# Design review: a minibinder against a YkgJ family cysteine cluster protein

The target, a YkgJ family cysteine cluster protein from Eubacteriales, or possibly one domain of it: MNSELKYKKLYKKVWGKLENITPLSFDCGQLCNAKCCTGTDNNGMLLFPGEEYLYAGKGWCSVKDTNIVLSDGYVIKLLVCGGECPRNERPLSCRIFPLIPYLNEYSRVEFRLDPRSFGICPITRDPVKYPVEEVFIDRLYEVFPPLLKDGKVVEFIEILSEQYDGLMDIFRKISGD

The starting 70-residue minibinder: GIKIFQDSDGNIRIAPEGDKKYLVIKANFKAVAEDEDGEELSEEEFEEIKEKLKENLKDEREYFRKVINN

Here is the predicted structure of the unmutated complex.
Amino acid sequence: MNSELKYKKLYKKVWGKLENITPLSFDCGQLCNAKCCTGTDNNGMLLFPGEEYLYAGKGWCSVKDTNIVLSDGYVIKLLVCGGECPRNERPLSCRIFPLIPYLNEYSRVEFRLDPRSFGICPITRDPVKYPVEEVFIDRLYEVFPPLLKDGKVVEFIEILSEQYDGLMDIFRKISGD
Amino acid sequence: GIKIFQDSDGNIRIAPEGDKKYLVIKANFKAVAEDEDGEELSEEEFEEIKEKLKENLKDEREYFRKVINN
Repeated sequence: MNSELKYKKLYKKVWGKLENITPLSFDCGQLCNAKCCTGTDNNGMLLFPGEEYLYAGKGWCSVKDTNIVLSDGYVIKLLVCGGECPRNERPLSCRIFPLIPYLNEYSRVEFRLDPRSFGICPITRDPVKYPVEEVFIDRLYEVFPPLLKDGKVVEFIEILSEQYDGLMDIFRKISGD
Repeated sequence: GIKIFQDSDGNIRIAPEGDKKYLVIKANFKAVAEDEDGEELSEEEFEEIKEKLKENLKDEREYFRKVINN
């Protein structure tokens, strides 16, 4: 199976399993006025490796290269839209927001609150009042194993984990502990 | 408050709301300070931005600690 066909099949299946589920028991876009899903020409959502194949020829968005280069030379892509994204074409990063995959010290993927959502998502600012639904987290554990068979995806998650750690280190120092 | 976002290079940027100098968390690299044009700033300016972030998180410190500690 060529790379394009492989990735299209992979992400269409994953997108489908996340289509009608959200981190809260209701559409969290109402709480944050859909700020979690909006982007600009200078802001966007990172695409998982190979996800860019699903956006070829789309007029509502653009796909741009970042400066993040994987060990095999693959360049991580950024999806940029004009502020509205067709819900059925949302990238995986947007579908799981405000959670990100994190590669822990045991080389296992877990899901942590993305600090990039701080200040815009009520889940991140007050997780006791707005806890992430357990059924959503269970769904993430169901959909990620096929992705984790791809070495580019694992390396991408390592990079996300390093960015997470760097940002948490800054927040720790800012908060005085 | 503060703003945190993913820039077009794939880096994480953090700054106080309205500020034009950023802490930039590079993929796989250390944090640096940059101005709005992407020019790297001094270590002293890095510390200044950190102190501004500390001041701008003063009212949200309890929520921030909950996020860090899970």

The site spans target loops around Asn43 and Asn67, a stretch from Leu113 to Arg125, and a helix running through Gln163, Phe171 and Ile174. The binder's strands cover target Arg116 and Gln163, while its helices gather around the hydrophobic Phe118, Phe171 and Ile174.

All structures and binding effects here are computed rather than measured, and may be mistaken. Each round tests one swap against the parent sequence, the best design so far.

## 1. S8T

Binder Ser8 sits in a loop, grazing target Asn42, Asp65, Thr66 and Leu78. With S8T, the design performs about like the parent sequence in silico, and the swap is not kept. Threonine rests more fully on target Asn42 and Leu78, but binder Ile2 and Leu57 leave target Phe118, which may offset the gain.

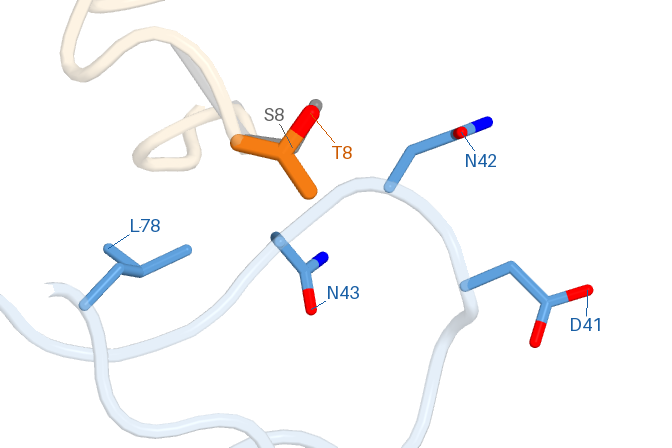
S8T beside target Asp41, Asn42, Asn43 and Leu78, with the old side chain gray, the new one orange and target residues blue. The close-ups each come from a single predicted structure, whose polar contacts are dashed; a bond that most other predictions lack is treated as absent in the text.

## 2. F5I

F5I replaces a ring on the binder's first strand that lies against target Asn43. The computed result is a near tie, so Phe5 stays. Isoleucine reaches the same asparagine while contacts elsewhere reshuffle, suggesting that this position does not need an aromatic ring.

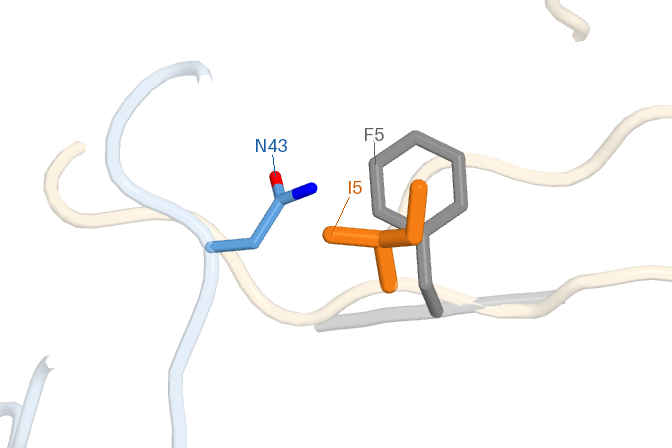
F5I next to target Asn43.

## 3. V67F

Val67, on the binder's second helix, has no lasting contact with the target. V67F outperforms the parent sequence by a wide margin in silico and is carried forward. The ring reaches target Pro115, Phe118, Thr124 and Phe171, probably filling a hydrophobic recess too deep for valine. Binder Tyr63 also gains a hydrogen bond to the backbone of target Gly119.

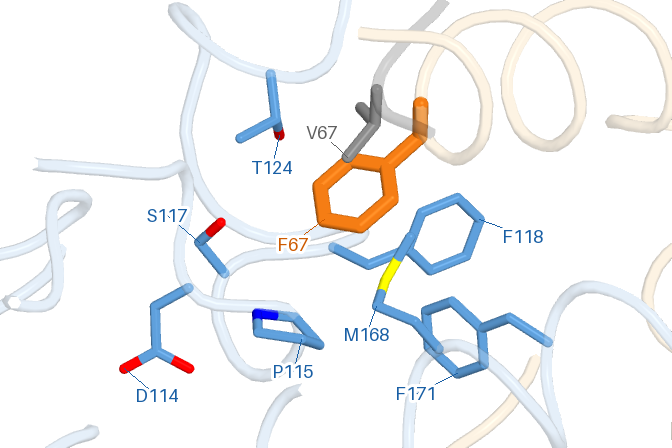
V67F among target Pro115, Phe118, Thr124 and Phe171.

## 4. F64Y

One turn earlier, binder Phe64 lies against target Phe118, Phe171, Ile174 and Ser175. Adding a hydroxyl with F64Y gives a design that underperforms in silico. Tyrosine keeps those neighbors and hydrogen-bonds to the Phe171 backbone, but binder Tyr63 loses its contact with target Phe118 and its bond to Gly119. The extra bulk may cost more than the new bond returns.

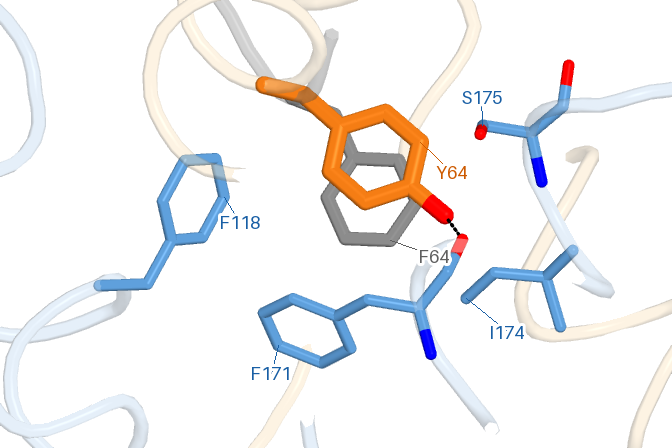
F64Y with target Phe118, Phe171, Ile174 and Ser175.

## 5. Q6H

Q6H changes a glutamine on the binder's first strand that touches target Leu46 and hydrogen-bonds to Arg116. In silico, it underperforms the parent sequence. Histidine retains both interactions and adds a hydrogen bond to target Gln163, so the contacts do not explain the decline.

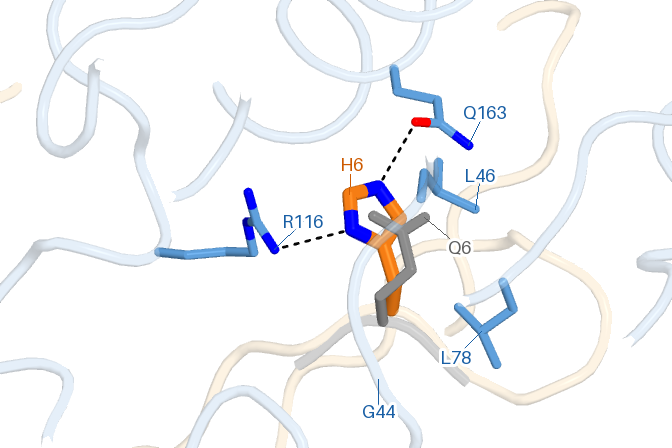
Q6H near target Leu46, Leu78, Arg116 and Gln163.

## 6. F64W

F64W enlarges the binder ring that meets target Phe118, Phe171, Ile174 and Ser175. The variant underperforms in silico and is set aside. Tryptophan holds only the phenylalanines, and binder Tyr63 parts from target Gly119. As with tyrosine, a larger side chain seems to fit this space poorly.

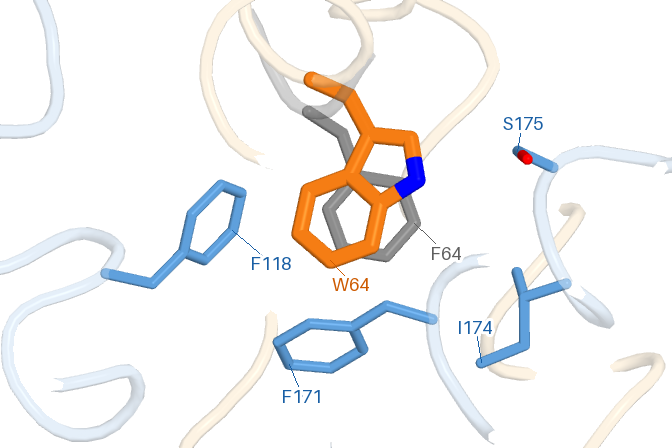
F64W against target Phe118, Phe171, Ile174 and Ser175.

## 7. E60Y

Glu60, in the loop between the binder's helices, forms a salt bridge with target Arg125. E60Y underperforms the parent sequence in silico. Tyrosine leans on the arginine without balancing its charge, and binder Tyr63 loses its hydrogen bonds to target Gly119 and Thr124. The missing ion pair is a likely cause.

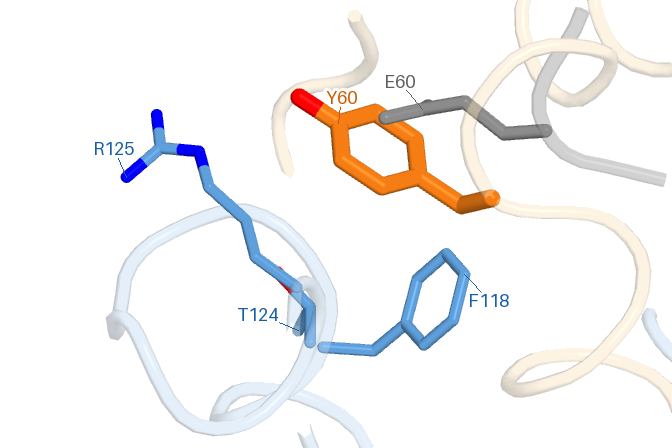
E60Y beside target Phe118, Thr124 and Arg125.

## 8. F67D

F67D puts a short acid where binder Phe67 contacts target Pro115, Phe118, Thr124 and Phe171. It underperforms severely in silico. Aspartate merely brushes target Tyr164, and the ring's contacts are gone. A carboxylate is costly to strip of water and probably cannot settle in this largely nonpolar recess.

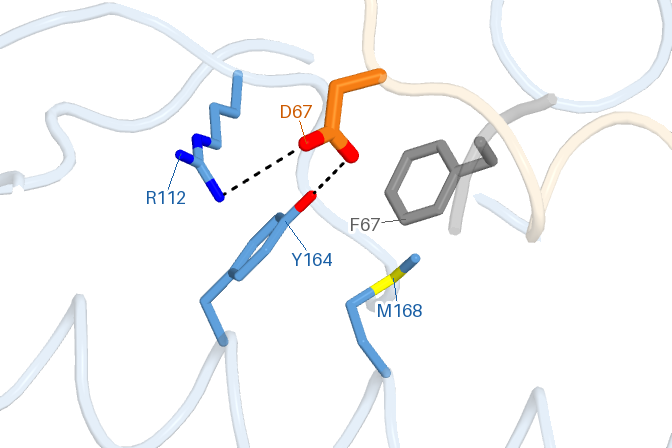
F67D with target Arg112, Tyr164 and Met168, the old binder laid onto the new pose.

## 9. Y63S

Tyr63, on the binder's second helix, touches target Phe118, Gly119, Thr124 and Arg125, hydrogen-bonding to Thr124 and the Gly119 backbone. Y63S comes out roughly level in silico, leaving the parent sequence unchanged. Serine still meets Phe118 and bonds to the Arg125 backbone, while binder Gln6 gains a bond to target Gln163. These may compensate, and the tyrosine's own bonds appear replaceable.

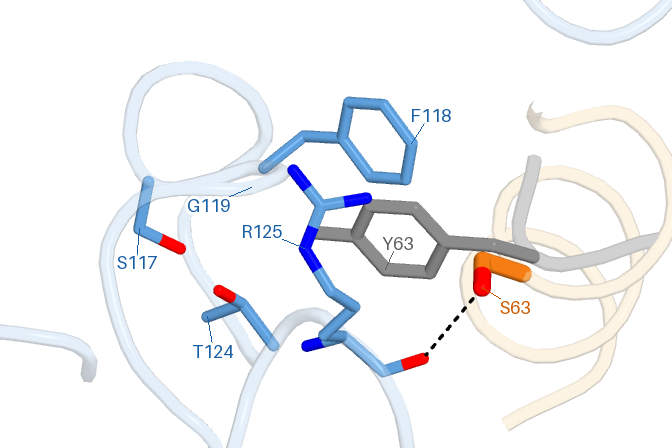
Y63S among target Phe118, Gly119, Thr124 and Arg125.

## 10. F67M

F67M substitutes a flexible hydrophobic chain for the binder ring lodged among target Pro115, Phe118, Thr124 and Phe171. The design underperforms by a large margin in silico. Methionine reaches only target Pro115 and Met168, and binder Glu60 loses its salt bridge. Hydrophobicity alone seems insufficient without the ring's broad, rigid shape.

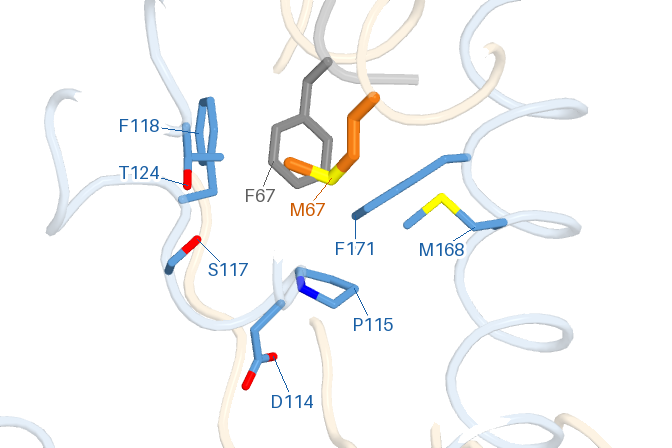
F67M with target Pro115, Phe118, Thr124, Met168 and Phe171.

## 11. F64L

F64L places a smaller, aliphatic side chain where binder Phe64 meets target Phe118, Phe171, Ile174 and Ser175. This variant outperforms in silico and becomes the parent sequence. Leucine keeps all those partners. Binder Phe67 adds target Met168, binder Leu57 reaches target Ile174, and binder Gln6 hydrogen-bonds to target Gln163. Less bulk here may let the surrounding residues seat better, consistent with the tyrosine and tryptophan results.

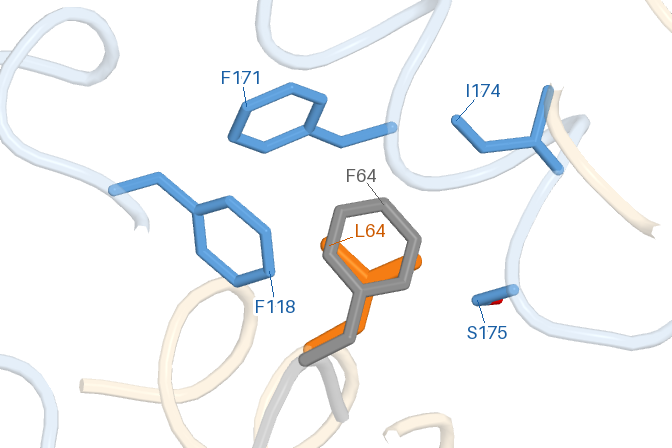
F64L beside target Phe118, Phe171, Ile174 and Ser175.

## 12. E60P

E60P brings proline into the binder loop where Glu60 pairs with target Arg125. In silico, the swap underperforms heavily. Proline touches target Ser175 instead, the salt bridge disappears, and binder Leu57 comes off target Phe118. Tyrosine also removed the charge at a smaller cost, so proline's restricted backbone may additionally distort the loop.

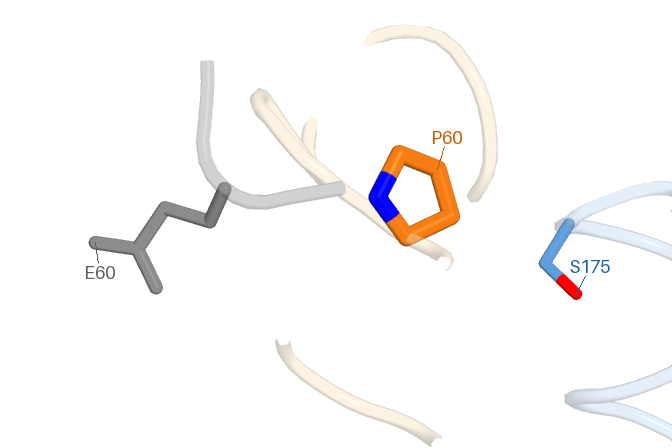
E60P near target Ser175, the old binder laid onto the new pose.

## 13. F67V

Binder Phe67 now contacts target Leu113, Pro115, Phe118, Thr124, Met168 and Phe171. F67V restores the starting residue, this time alongside Leu64, and greatly underperforms the parent sequence in silico. Valine only skims Met168, which supports the view that the ring remains essential with leucine at position 64.

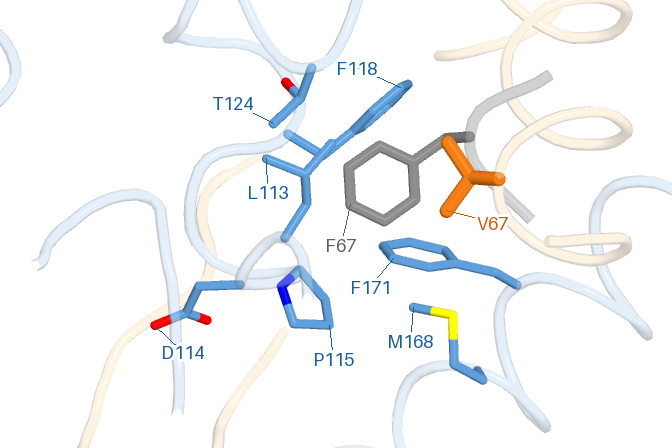
F67V among target Leu113, Pro115, Phe118, Thr124, Met168 and Phe171.

## 14. I68W

Ile68, on the binder's second helix, rests on target Met168, Phe171 and Arg172. The I68W variant underperforms sharply in silico. Tryptophan leaves Arg172 and spreads onto target Leu113, Asp114, Pro115 and Phe118, while binder Glu60 loses its salt bridge. Much of that surface already serves binder Phe67, so the two rings may compete for room.

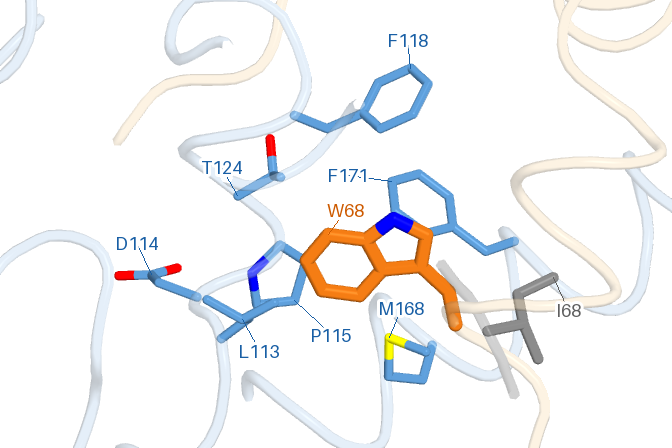
I68W with target Leu113, Asp114, Pro115, Phe118, Met168 and Phe171.

## 15. A27T

A27T alters a binder loop residue in faint contact with target Glu162. The prediction hardly moves, and alanine stays. Threonine makes only glancing contact with target Ile68 and Glu162, probably too little for its added methyl and hydroxyl to matter.

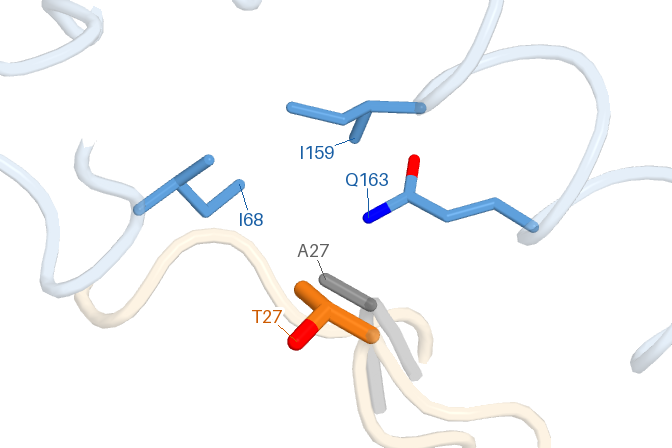
A27T near target Ile68, Ile159 and Gln163.

## 16. G10L

Gly10, on the binder's second strand, hydrogen-bonds through its backbone to target Gln163. G10L underperforms drastically in silico. The variant cannot be placed reliably on the target, so its contacts are unknown. Leucine may obstruct the close backbone approach, or disfavor a conformation that glycine adopts easily.

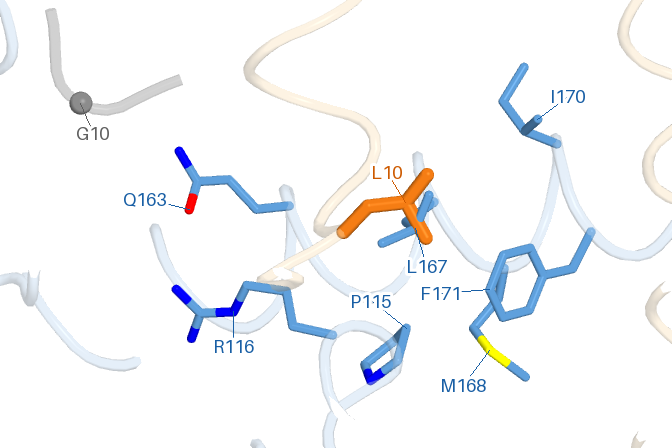
G10L laid onto the earlier design's pose, with target Arg116, Gln163, Leu167 and Phe171.

## 17. R61I

R61I replaces an arginine early in the binder's second helix that lightly touches target Ile174, Ser175 and Gly176. The swap underperforms in silico. Isoleucine scarcely reaches Ile174 and Ser175, and binder Leu57 loses target Ile174. A beta-branched hydrophobic residue may suit this peripheral helical position less well than arginine.

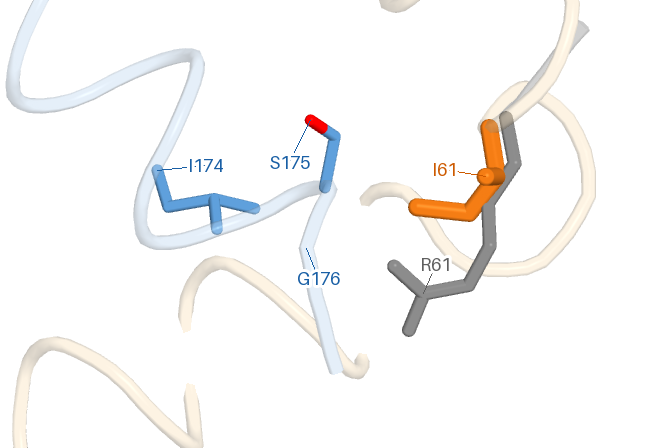
R61I beside target Ile174, Ser175 and Gly176.

## 18. F29G

Phe29, on the binder's fourth strand, presses against target Glu162 and Asp165. F29G removes the side chain altogether. It far outperforms the parent sequence in silico and is kept. Glycine only grazes target Glu162, Gln163 and Gly166, but binder Ile25 now meets target Gln163, and binder Ala27 settles on target Ile68. The ring may have been a poor match for the acidic surface, propping the binder's strands away from it.

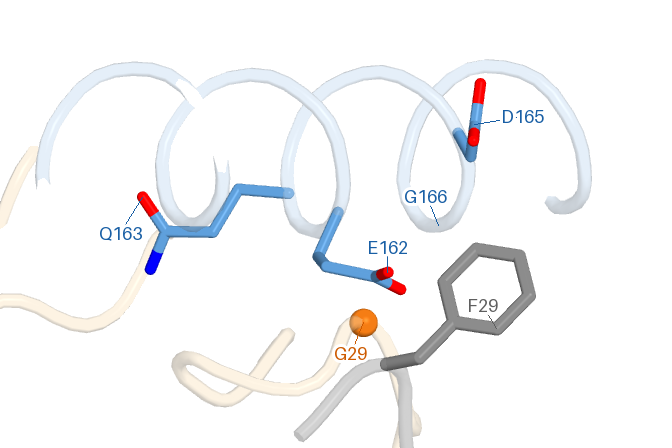
F29G with target Glu162, Gln163, Asp165 and Gly166.

## The resulting design and what this target wants

The best design of the series carries F29G/F64L/V67F: GIKIFQDSDGNIRIAPEGDKKYLVIKANGKAVAEDEDGEELSEEEFEEIKEKLKENLKDEREYLRKFINN

It far outperforms the start in silico, and its interface is predicted with confidence.

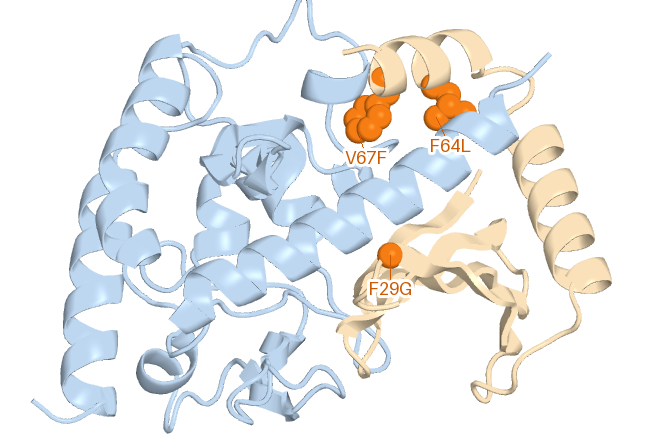
The whole final complex, with the target pale blue, the binder pale orange and side chains that differ from the start as orange spheres.

The predictions favor a hydrophobic helix face fitted around target Phe118 and Phe171. Binder position 67 anchors it with phenylalanine, while valine, methionine and aspartate all fare far worse. Its neighbors do best with moderate bulk: leucine over any aromatic tried at 64, and isoleucine over tryptophan at 68.

Around that core, the predictions favor glutamate at binder position 60 to pair with target Arg125, glutamine at 6 facing target Arg116 and Gln163, and arginine over isoleucine at 61. Where the binder's strands approach the target helix near Gln163, glycine is preferred at both 10 and 29. Binder positions 5, 8, 27 and 63 each tolerate the one alternative tried.

For predicted binding, avoid large hydrophobic side chains at 10 and 29, oversized rings beside the anchor, and loss of the acid at 60, especially to proline. An added hydrogen bond or a wider spread of contacts does not by itself improve the prediction, and matching side-chain size to the available space appears to matter more.